The surface we are looking at is mostly helical, with a run of arginines and a lysine on one side and a hydrophobic patch, edged by acidic residues, on the other. It belongs to a BPM/SPOP BACK domain-containing protein from the grass family, Poaceae, and our binder is an antibody Fv. Every structure and change in binding here is a computer prediction, and none is an experimental observation.

Here is the target: MDRLKAMCEQKLYSSISVQTVAATLALAEQHHCVALKDACLRFLSSRDVRRAVKATRGFKNLETSCPSVVMEFFDMAAPLP

And here is the starting antibody: VH: EVKLEESGGGLVQPGGSMKLSCAASGFTGGIPDIDWVRQSPEKGLEWVAEIDRANSPTAIHYAESVKGRFTVSRDDSKSSVYLQMNSLRAEDTGIYYCSGNDGIYWGQGTLVTVSA VL: QVVLTQSPGIMSASPGEKVTITCSASSSDGTSYWFQQKPGTSPKLWIYSTSIQISGVPARFRGSGSGTSYSLTISRMEAEDAATYYCQQEDVDTVTFGGGTKLEIK

Backbone model:
């Protein structure tokens, strides 16, 4: 199948951080990478991390490009409809 | 239905103690991030304390005005968060809300009146 | 500690008027929120950051901000918009509300 896509996903997994996770979430949502998206959401499990990420430029970009994922970010401990 | 519900408010004398409860129902992941926010006519909305859904000691914070007097705790088996309020003062009077996930969810509030 | 100064404290607007409520922060390094509250009800998250409207919030509401100055604008006032509006900022370990703006119709 798409070997280049799998290699890019693995690099993005290994680089998940406060500075990169918002951009990685946007890419995962745009390209329907469910496992990568779930890894980003697990990284975001603590409130201190979520607050640090909300202050980044990358998260501000996510607010405009992927608002549904931003709402998921707020509701990570709550069920979705 | 996702719901937050406060209880435990009432009348108390200055210097007294009171414990408020916030029942969190319908949340599949358990207790969400919870903020205690109070409201009075004089000050409007005032943040009081918080507890992270991860239930970590480093995820509990207090407003300066309540440090040392108020304590937040939780009981996951009852899906509830508590606010223990000691050494109460008149300026602690207000409606106390529990708010979930950065203000997406709010309870109806419980009234606390601190009066001689 | 961040101090939020909200203005005006009270204002009135006629239907169709543009309304602007401002919030001035002592520091620019927090995340901003706007809440709407009607008498006898709990606050509702209305605008997150400068741009995200919560589901069900009318499109006539818009947030904006630069540095330490943030605004909530209603492009055309409607009677149902009468409420008290609070700005809020969060920092790593603290949350601060503005003093509120009571917006009245007429």
């Amino acid at each position: 199948m798409d070997r280049l896509k799998a290699m890019c996903e693995q690099k993005l997994y290994s680089s998940i951080s406060v500075q990169t996770v918002a951009a990685t979430l946007a890419l995962a949502e745009q390209h329907h990478c469910v496992a990568l998206k779930d890894a980003c959401l697990r990284f975001l499990s603590s409130r201190d991390v979520r607050r640090a990420v909300k202050a980044t430029r990358g998260f501000k970009n996510l607010e405009t490009s992927c608002p549904s994922v931003v709402m998921e970010f707020f509701d990570m401990a709550a069920p979705l409809p | 239905e996702v719901k937050l519900e406060e209880s435990g408010g009432g009348l108390v004398q200055p210097g007294g103690s009171m414990k408020l409860s916030c029942a969190a129902s319908g949340f599949t992941g358990g207790i969400p991030d919870i903020d205690w926010v109070r409201q009075s006519p004089e000050k409007g909305l005032e943040w009081v304390a918080e507890i992270d859904r991860a239930n970590s000691p480093t995820a509990i914070h207090y407003a300066e005005s309540v440090k040392g007097r108020f304590t937040v705790s939780r009981d996951d088996s009852k899906s509830s968060v508590y606010l223990q309020m000691n050494s109460l003062r008149a300026e602690d009077t207000g409606i106390y809300y529990c708010s979930g996930n950065d203000g997406i969810y709010w309870g109806q509030g419980t009234l606390v009146t601190v009066s001689a | 500690q961040v101090v939020l100064t909200q203005s005006p404290g009270i204002m009135s607007a006629s239907p169709g008027e543009k309304v602007t409520i401002t919030c001035s922060a002592s520091s620019s390094d927090g995340t901003s929120y706007w809440f709407q509250q009607k008498p006898g009800t709990s606050p509702k998250l209305w605008i997150y950051s400068t741009s995200i409207q919560i589901s069900g919030v009318p499109a006539r509401f818009r947030g904006s901000g630069s540095g330490t100055s943030y605004s909530l604008t209603i492009s055309r006032m409607e009677a149902e918009d009468a409420a008290t509006y609070y700005c809020q900022q969060e920092d790593v370990d603290t949350v601060t509300f503005g003093g509120g703006t009571k917006l009245e119709i007429k």

Numbering runs sequentially along each chain. I label antibody residues heavy or light, so any unlabelled residue is the target's.

At the start, heavy D33, heavy D35, heavy E50 and heavy D102 surround R47, while light E90 pairs with R51 and K54. Over on the hydrophobic patch, light Y48 lies against V70 and F74. We compare each mutant with the best design so far, which I call the reference.

## Mutant 1: heavy 104 and light 92

With heavy I104R and light V92L, predicted binding improves. In heavy CDR3, the arginine keeps the isoleucine's contact with F74 and adds a salt bridge to D75, although heavy Y105 loses its hydrogen bond there. Arginine plausibly suits this border, with a greasy stem for the ring and a charged tip for the acid. In light CDR3, leucine trades a backbone hydrogen bond to R51 for packing against R51 and A52. We cannot divide the credit, and both edits enter the reference.

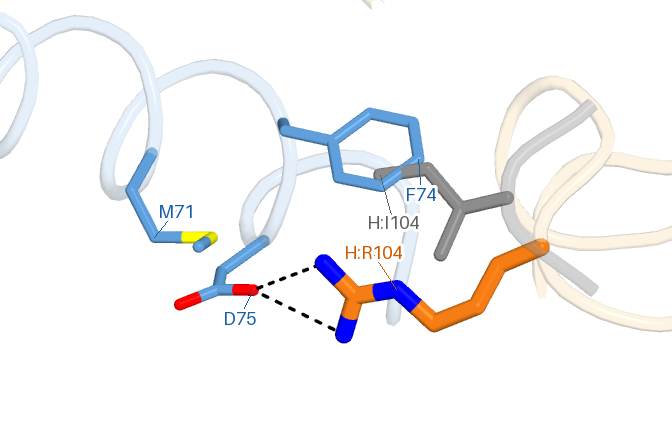
Heavy I104R near M71, F74 and D75, with the old side chain gray, the new one orange and target residues blue. Only one of the repeated predictions is pictured each time, with dashes for its possible hydrogen bonds; a bond that most other predictions lack is treated as absent in the text.

## Mutant 2: heavy 33 and 104

For the mutant with heavy D33W and heavy R104I, the modelled interface binds worse. Tryptophan in heavy CDR1 still touches R47 and A77, but gives up the salt bridges to R47 and R50 and a backbone hydrogen bond to A77. Restoring isoleucine also removes the bridge to D75. Lost charge pairing at either site could explain the decline.

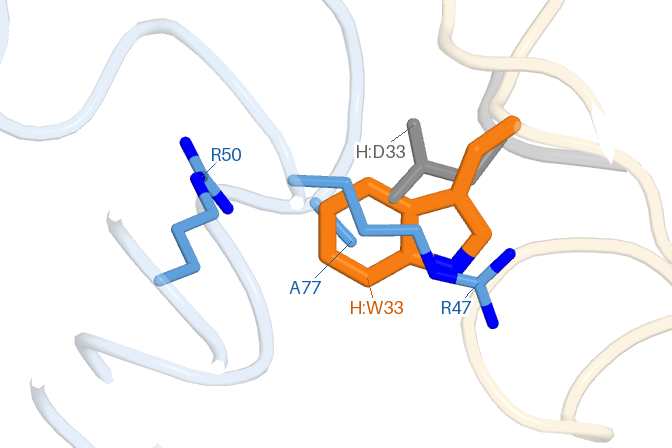
Heavy D33W beside R47, R50 and A77.

## Mutant 3: heavy 29 and 53, light 90 and 91

Heavy G29S, heavy R53K, light E90L and light D91G likely make a looser binder than the reference. The serine gains contact with P79, and the glycine preserves a backbone hydrogen bond to R51. But the lysine lacks the arginine's hydrogen bonds to the backbone of S45, M76 and A78, and the leucine cannot maintain the glutamate's salt bridges to R51 and K54. Either loss might matter.

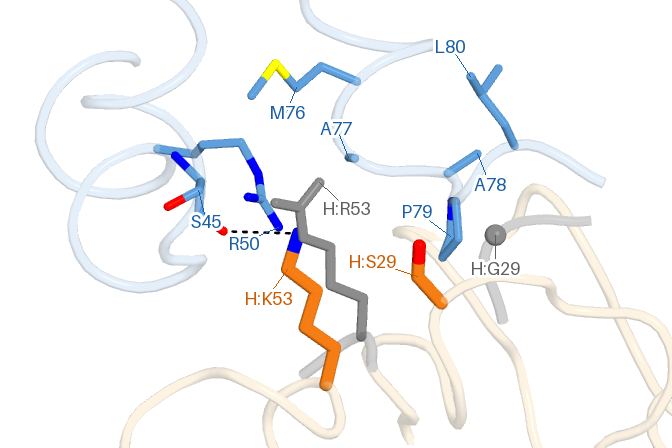
Heavy R53K and heavy G29S near S45, R50 and the stretch from M76 to L80.

## Mutant 4: heavy 53

With heavy R53K alone, affinity is estimated to be higher than the reference's. This time the lysine, in heavy CDR2, keeps hydrogen bonds to the backbone of S45 and M76, and heavy P32 settles against A78. The positive charge is still close to R50, so the contacts do not fully explain the gain. We carry this edit forward, and it suggests that the previous mutant suffered from its other edits or their combination.

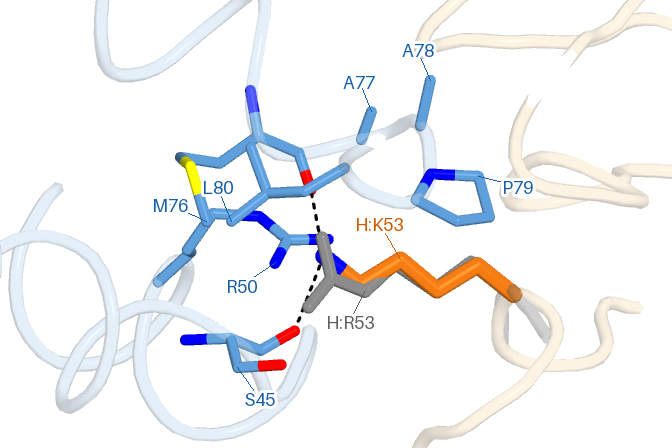
Heavy R53K with S45, R50, M76, A78 and P79.

## Mutant 5: heavy 101 and 102, light 48 and 90

With heavy N101K, heavy D102F, light Y48V and light E90T, predicted binding worsens sharply. No reliable pose emerges, so we can only reason from the old contacts. The edits remove acids that paired with R47, R51 and K54, add a positive charge near that basic cluster, and take away the aromatic ring covering V70 and F74.

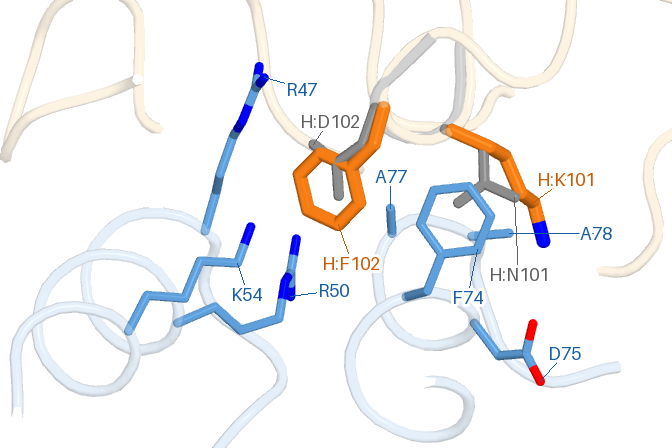
Heavy D102F and heavy N101K laid onto the reference pose, near R47, R50, K54, F74 and A77.

## Mutant 6: heavy 54 and 59, light 29 and 92

For heavy A54P, heavy A59G, light D29G and light L92F together, the computed interface binds worse. Both heavy positions were marginal contacts. Light G29 gains a backbone hydrogen bond to K60, while light F92 exchanges packing against A52 for a backbone hydrogen bond to R51. Elsewhere, heavy P32 and heavy D33 let go of A78 and A77, perhaps because proline and glycine reshape the neighbouring loop.

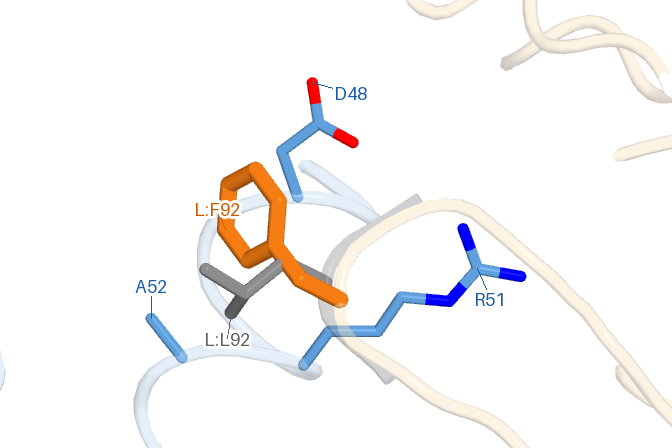
Light L92F beside D48, R51 and A52.

## Mutant 7: heavy 29, 30, 33 and 50

Heavy G29K, heavy G30L, heavy D33R and heavy E50K likely make a much looser binder. The model cannot place it with confidence. The two glycines only grazed the target's tail, but the two acids formed salt bridges with R47, R50 and R51. Reversing their charges would set positive against positive, which is my leading explanation.

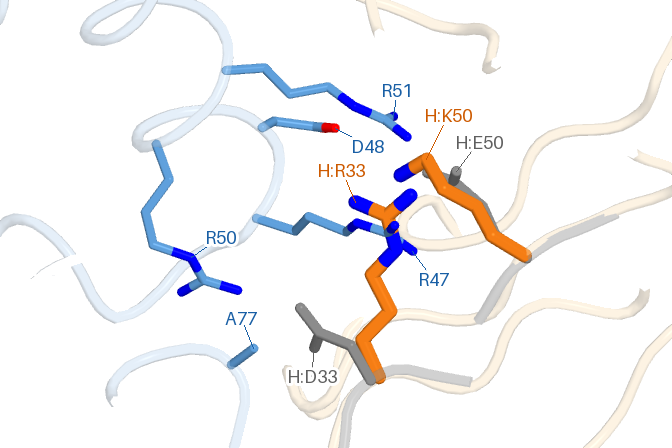
Heavy D33R and heavy E50K laid onto the reference pose, near R47, D48, R50 and R51.

## Mutant 8: light 90 and 94

With light E90Q and light T94R, estimated affinity falls below the reference's. Glutamine has nearly the shape of glutamate but no charge, and the bridges to R51 and K54 disappear. The new arginine, like the threonine before it, only brushes R51, and heavy D33 loses its bridge to R47. I infer that charge matters here, whether through the acid removed, the base added or both.

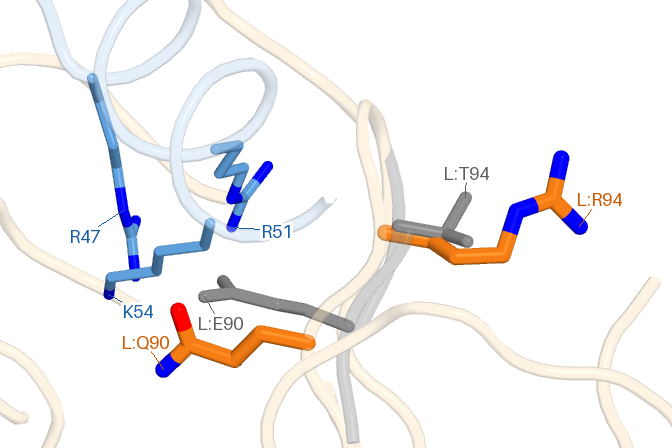
Light E90Q and light T94R near R47, R51 and K54.

## Mutant 9: heavy 58

With heavy T58S, predicted binding holds. Neither side chain makes lasting contact with the target from this spot in heavy CDR2, so dropping a methyl group presumably costs little. We keep the reference.

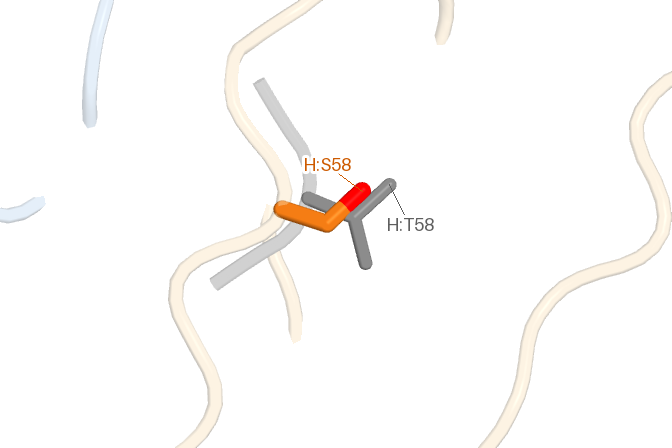
Heavy T58S, with no target residue close enough to draw.

## Mutant 10: heavy 30, light 48, 54 and 91

For the mutant with heavy G30D, light Y48D, light I54V and light D91S, the modelled interface binds far worse. The pose shifts. Light D48 finds a salt bridge to K54 and still touches F74, but loses the tyrosine's contact with V70 and its hydrogen bond to the F74 backbone. The other edited positions lose what contact they had, and heavy D33 leaves A77. A new salt bridge seems unable to pay for disturbing the hydrophobic patch and these other contacts.

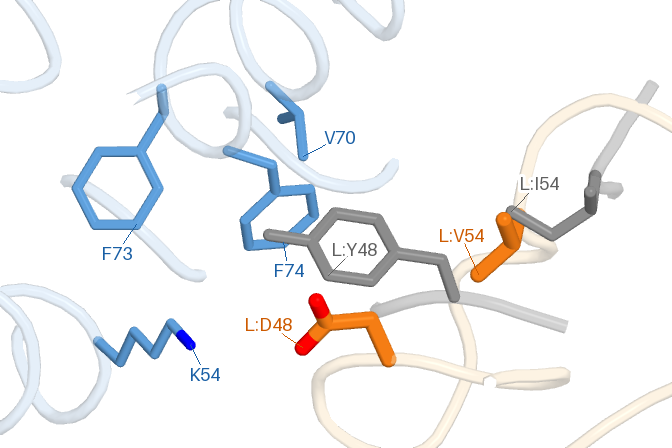
Light Y48D and light I54V near K54, V70, F73 and F74.

## Mutant 11: light 52

Light I52V likely makes the antibody neither tighter nor looser. In light CDR2, isoleucine rests against P67 and V70, and valine against V70 and M71. Either branched hydrophobic side chain appears to serve, and the reference stays.

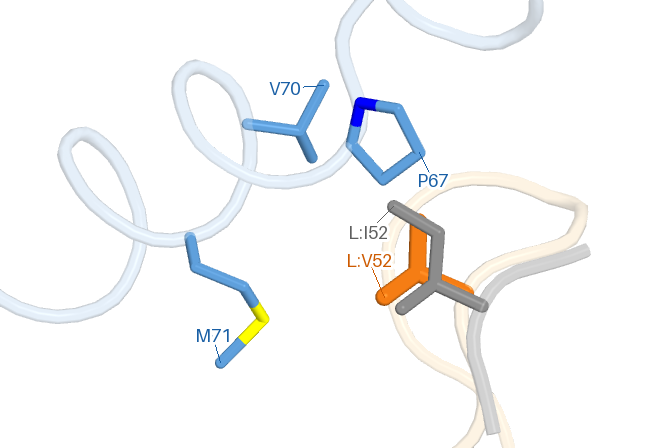
Light I52V beside P67, V70 and M71.

## Mutant 12: heavy 35 and 56, light 31 and 52

With heavy D35T, heavy S56H, light T31I and light I52F, affinity is estimated to be far below the reference's. Heavy T35 offers R47 a hydrogen bond in place of a salt bridge, and light I31 contacts K54 instead of hydrogen bonding to E63. The histidine meets S46, and the phenylalanine keeps contact with P67 and V70. Heavy D33 again leaves A77. The weakened polar contacts are plausible causes, though none is isolated.

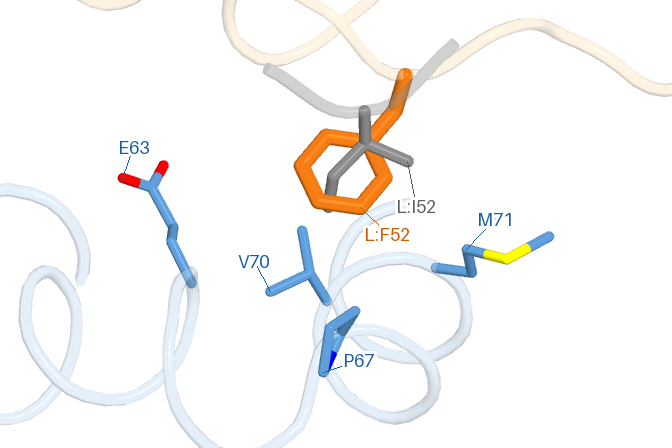
Light I52F near E63, P67, V70 and M71.

## Mutant 13: light 31

With light T31S, predicted binding stays about the same. Serine keeps the hydroxyl, so this light CDR1 position still hydrogen bonds to E63, and it now reaches K60 too. That extra bond brings no clear benefit, and we keep threonine.

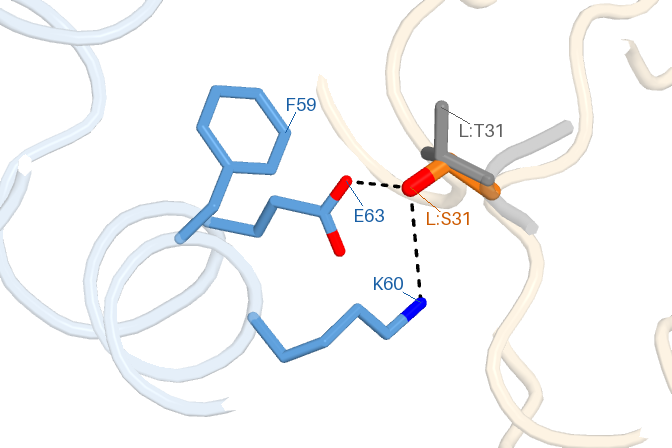
Light T31S beside F59, K60 and E63.

## Mutant 14: heavy 33, 101 and 102, light 95

For heavy D33E, heavy N101G, heavy D102E and light V95I together, the computed interface binds better. Heavy E33 preserves the aspartate's contacts with R47, R50 and A77. Heavy E102 gives up the bridge to R47, keeps K54 and F74, and picks up A77 as the glycine next door largely releases it. Light I95 remains peripheral, and heavy Y105 gains contact with A78. Perhaps the longer acids fit better while retaining their charge, but no single edit can claim the gain. All four enter the reference.

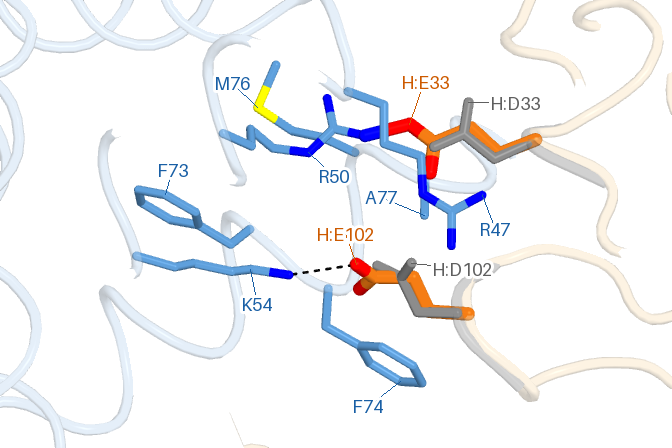
Heavy D33E and heavy D102E near R47, R50, K54, F74 and A77.

## Mutant 15: light 30

Light G30S likely leaves binding about as tight as the reference's. The backbone hydrogen bond to K60 goes, while neighbouring light T31 regains one to E63. The two changes may cancel, and we keep glycine.

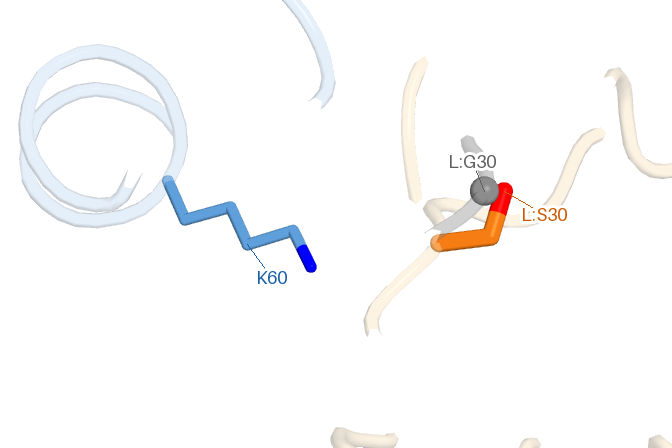
Light G30S beside K60.

## Mutant 16: heavy 28, 35 and 102, light 48

With heavy T28M, heavy D35K, heavy E102I and light Y48W, estimated affinity is far lower than the reference's. We get no trustworthy pose. The threonine only skimmed L80, but the lysine replaces an acid facing R47, and the isoleucine removes a partner for K54. Tryptophan may also crowd V70 and F74, though these charge changes leave us unable to judge it separately.

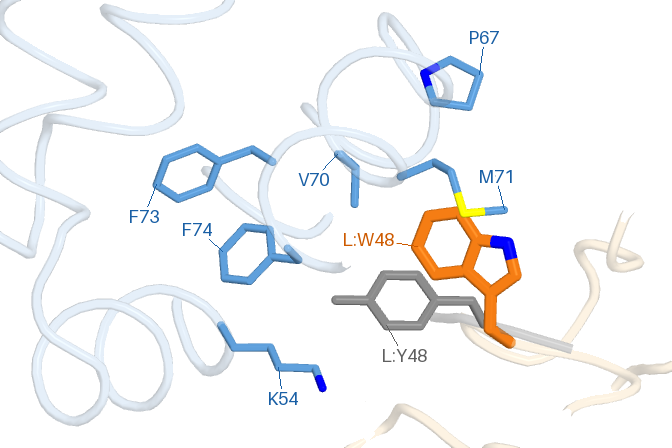
Light Y48W near K54, V70, M71 and F74.

## What this target wants

The best design is mutant 14, which is predicted to bind far better than the start and has a confidently modelled interface. It carries heavy D33E, heavy R53K, heavy N101G, heavy D102E, heavy I104R, light V92L and light V95I.

Here is its sequence: VH: EVKLEESGGGLVQPGGSMKLSCAASGFTGGIPEIDWVRQSPEKGLEWVAEIDKANSPTAIHYAESVKGRFTVSRDDSKSSVYLQMNSLRAEDTGIYYCSGGEGRYWGQGTLVTVSA VL: QVVLTQSPGIMSASPGEKVTITCSASSSDGTSYWFQQKPGTSPKLWIYSTSIQISGVPARFRGSGSGTSYSLTISRMEAEDAATYYCQQEDLDTITFGGGTKLEIK

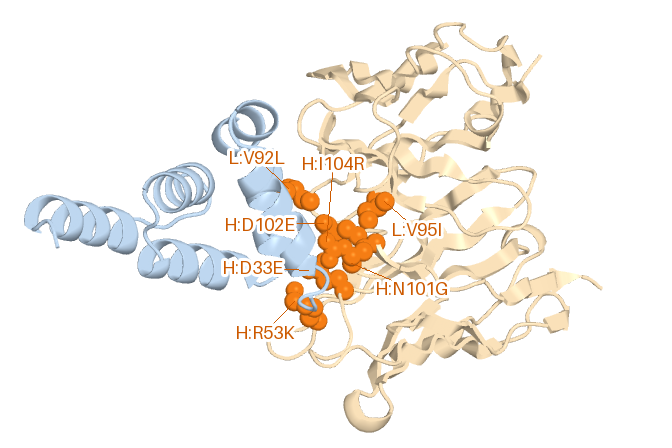
The whole final complex, with the target pale blue, the antibody pale orange and side chains that differ from the start as orange spheres.

Above all, the predictions favor acids facing R47, R50, R51 and K54, supplied by heavy E33, heavy D35, heavy E50, heavy E102 and light E90. Every mutant that removes one of these charges fares worse, although each also carries other edits.

On the hydrophobic patch, they favor tyrosine at light 48, isoleucine or valine at light 52, and arginine at heavy 104, where it spans F74 and D75. Around the edges, they favor leucine at light 92 against A52, a small hydroxyl side chain at light 31 near E63, and lysine at heavy 53, the only edit predicted to help on its own.

So, on these predictions, avoid neutralizing or reversing the acids, be wary of replacing light Y48, and preserve the backbone hydrogen bond between heavy 33 and A77. Expect little from small swaps at the rim.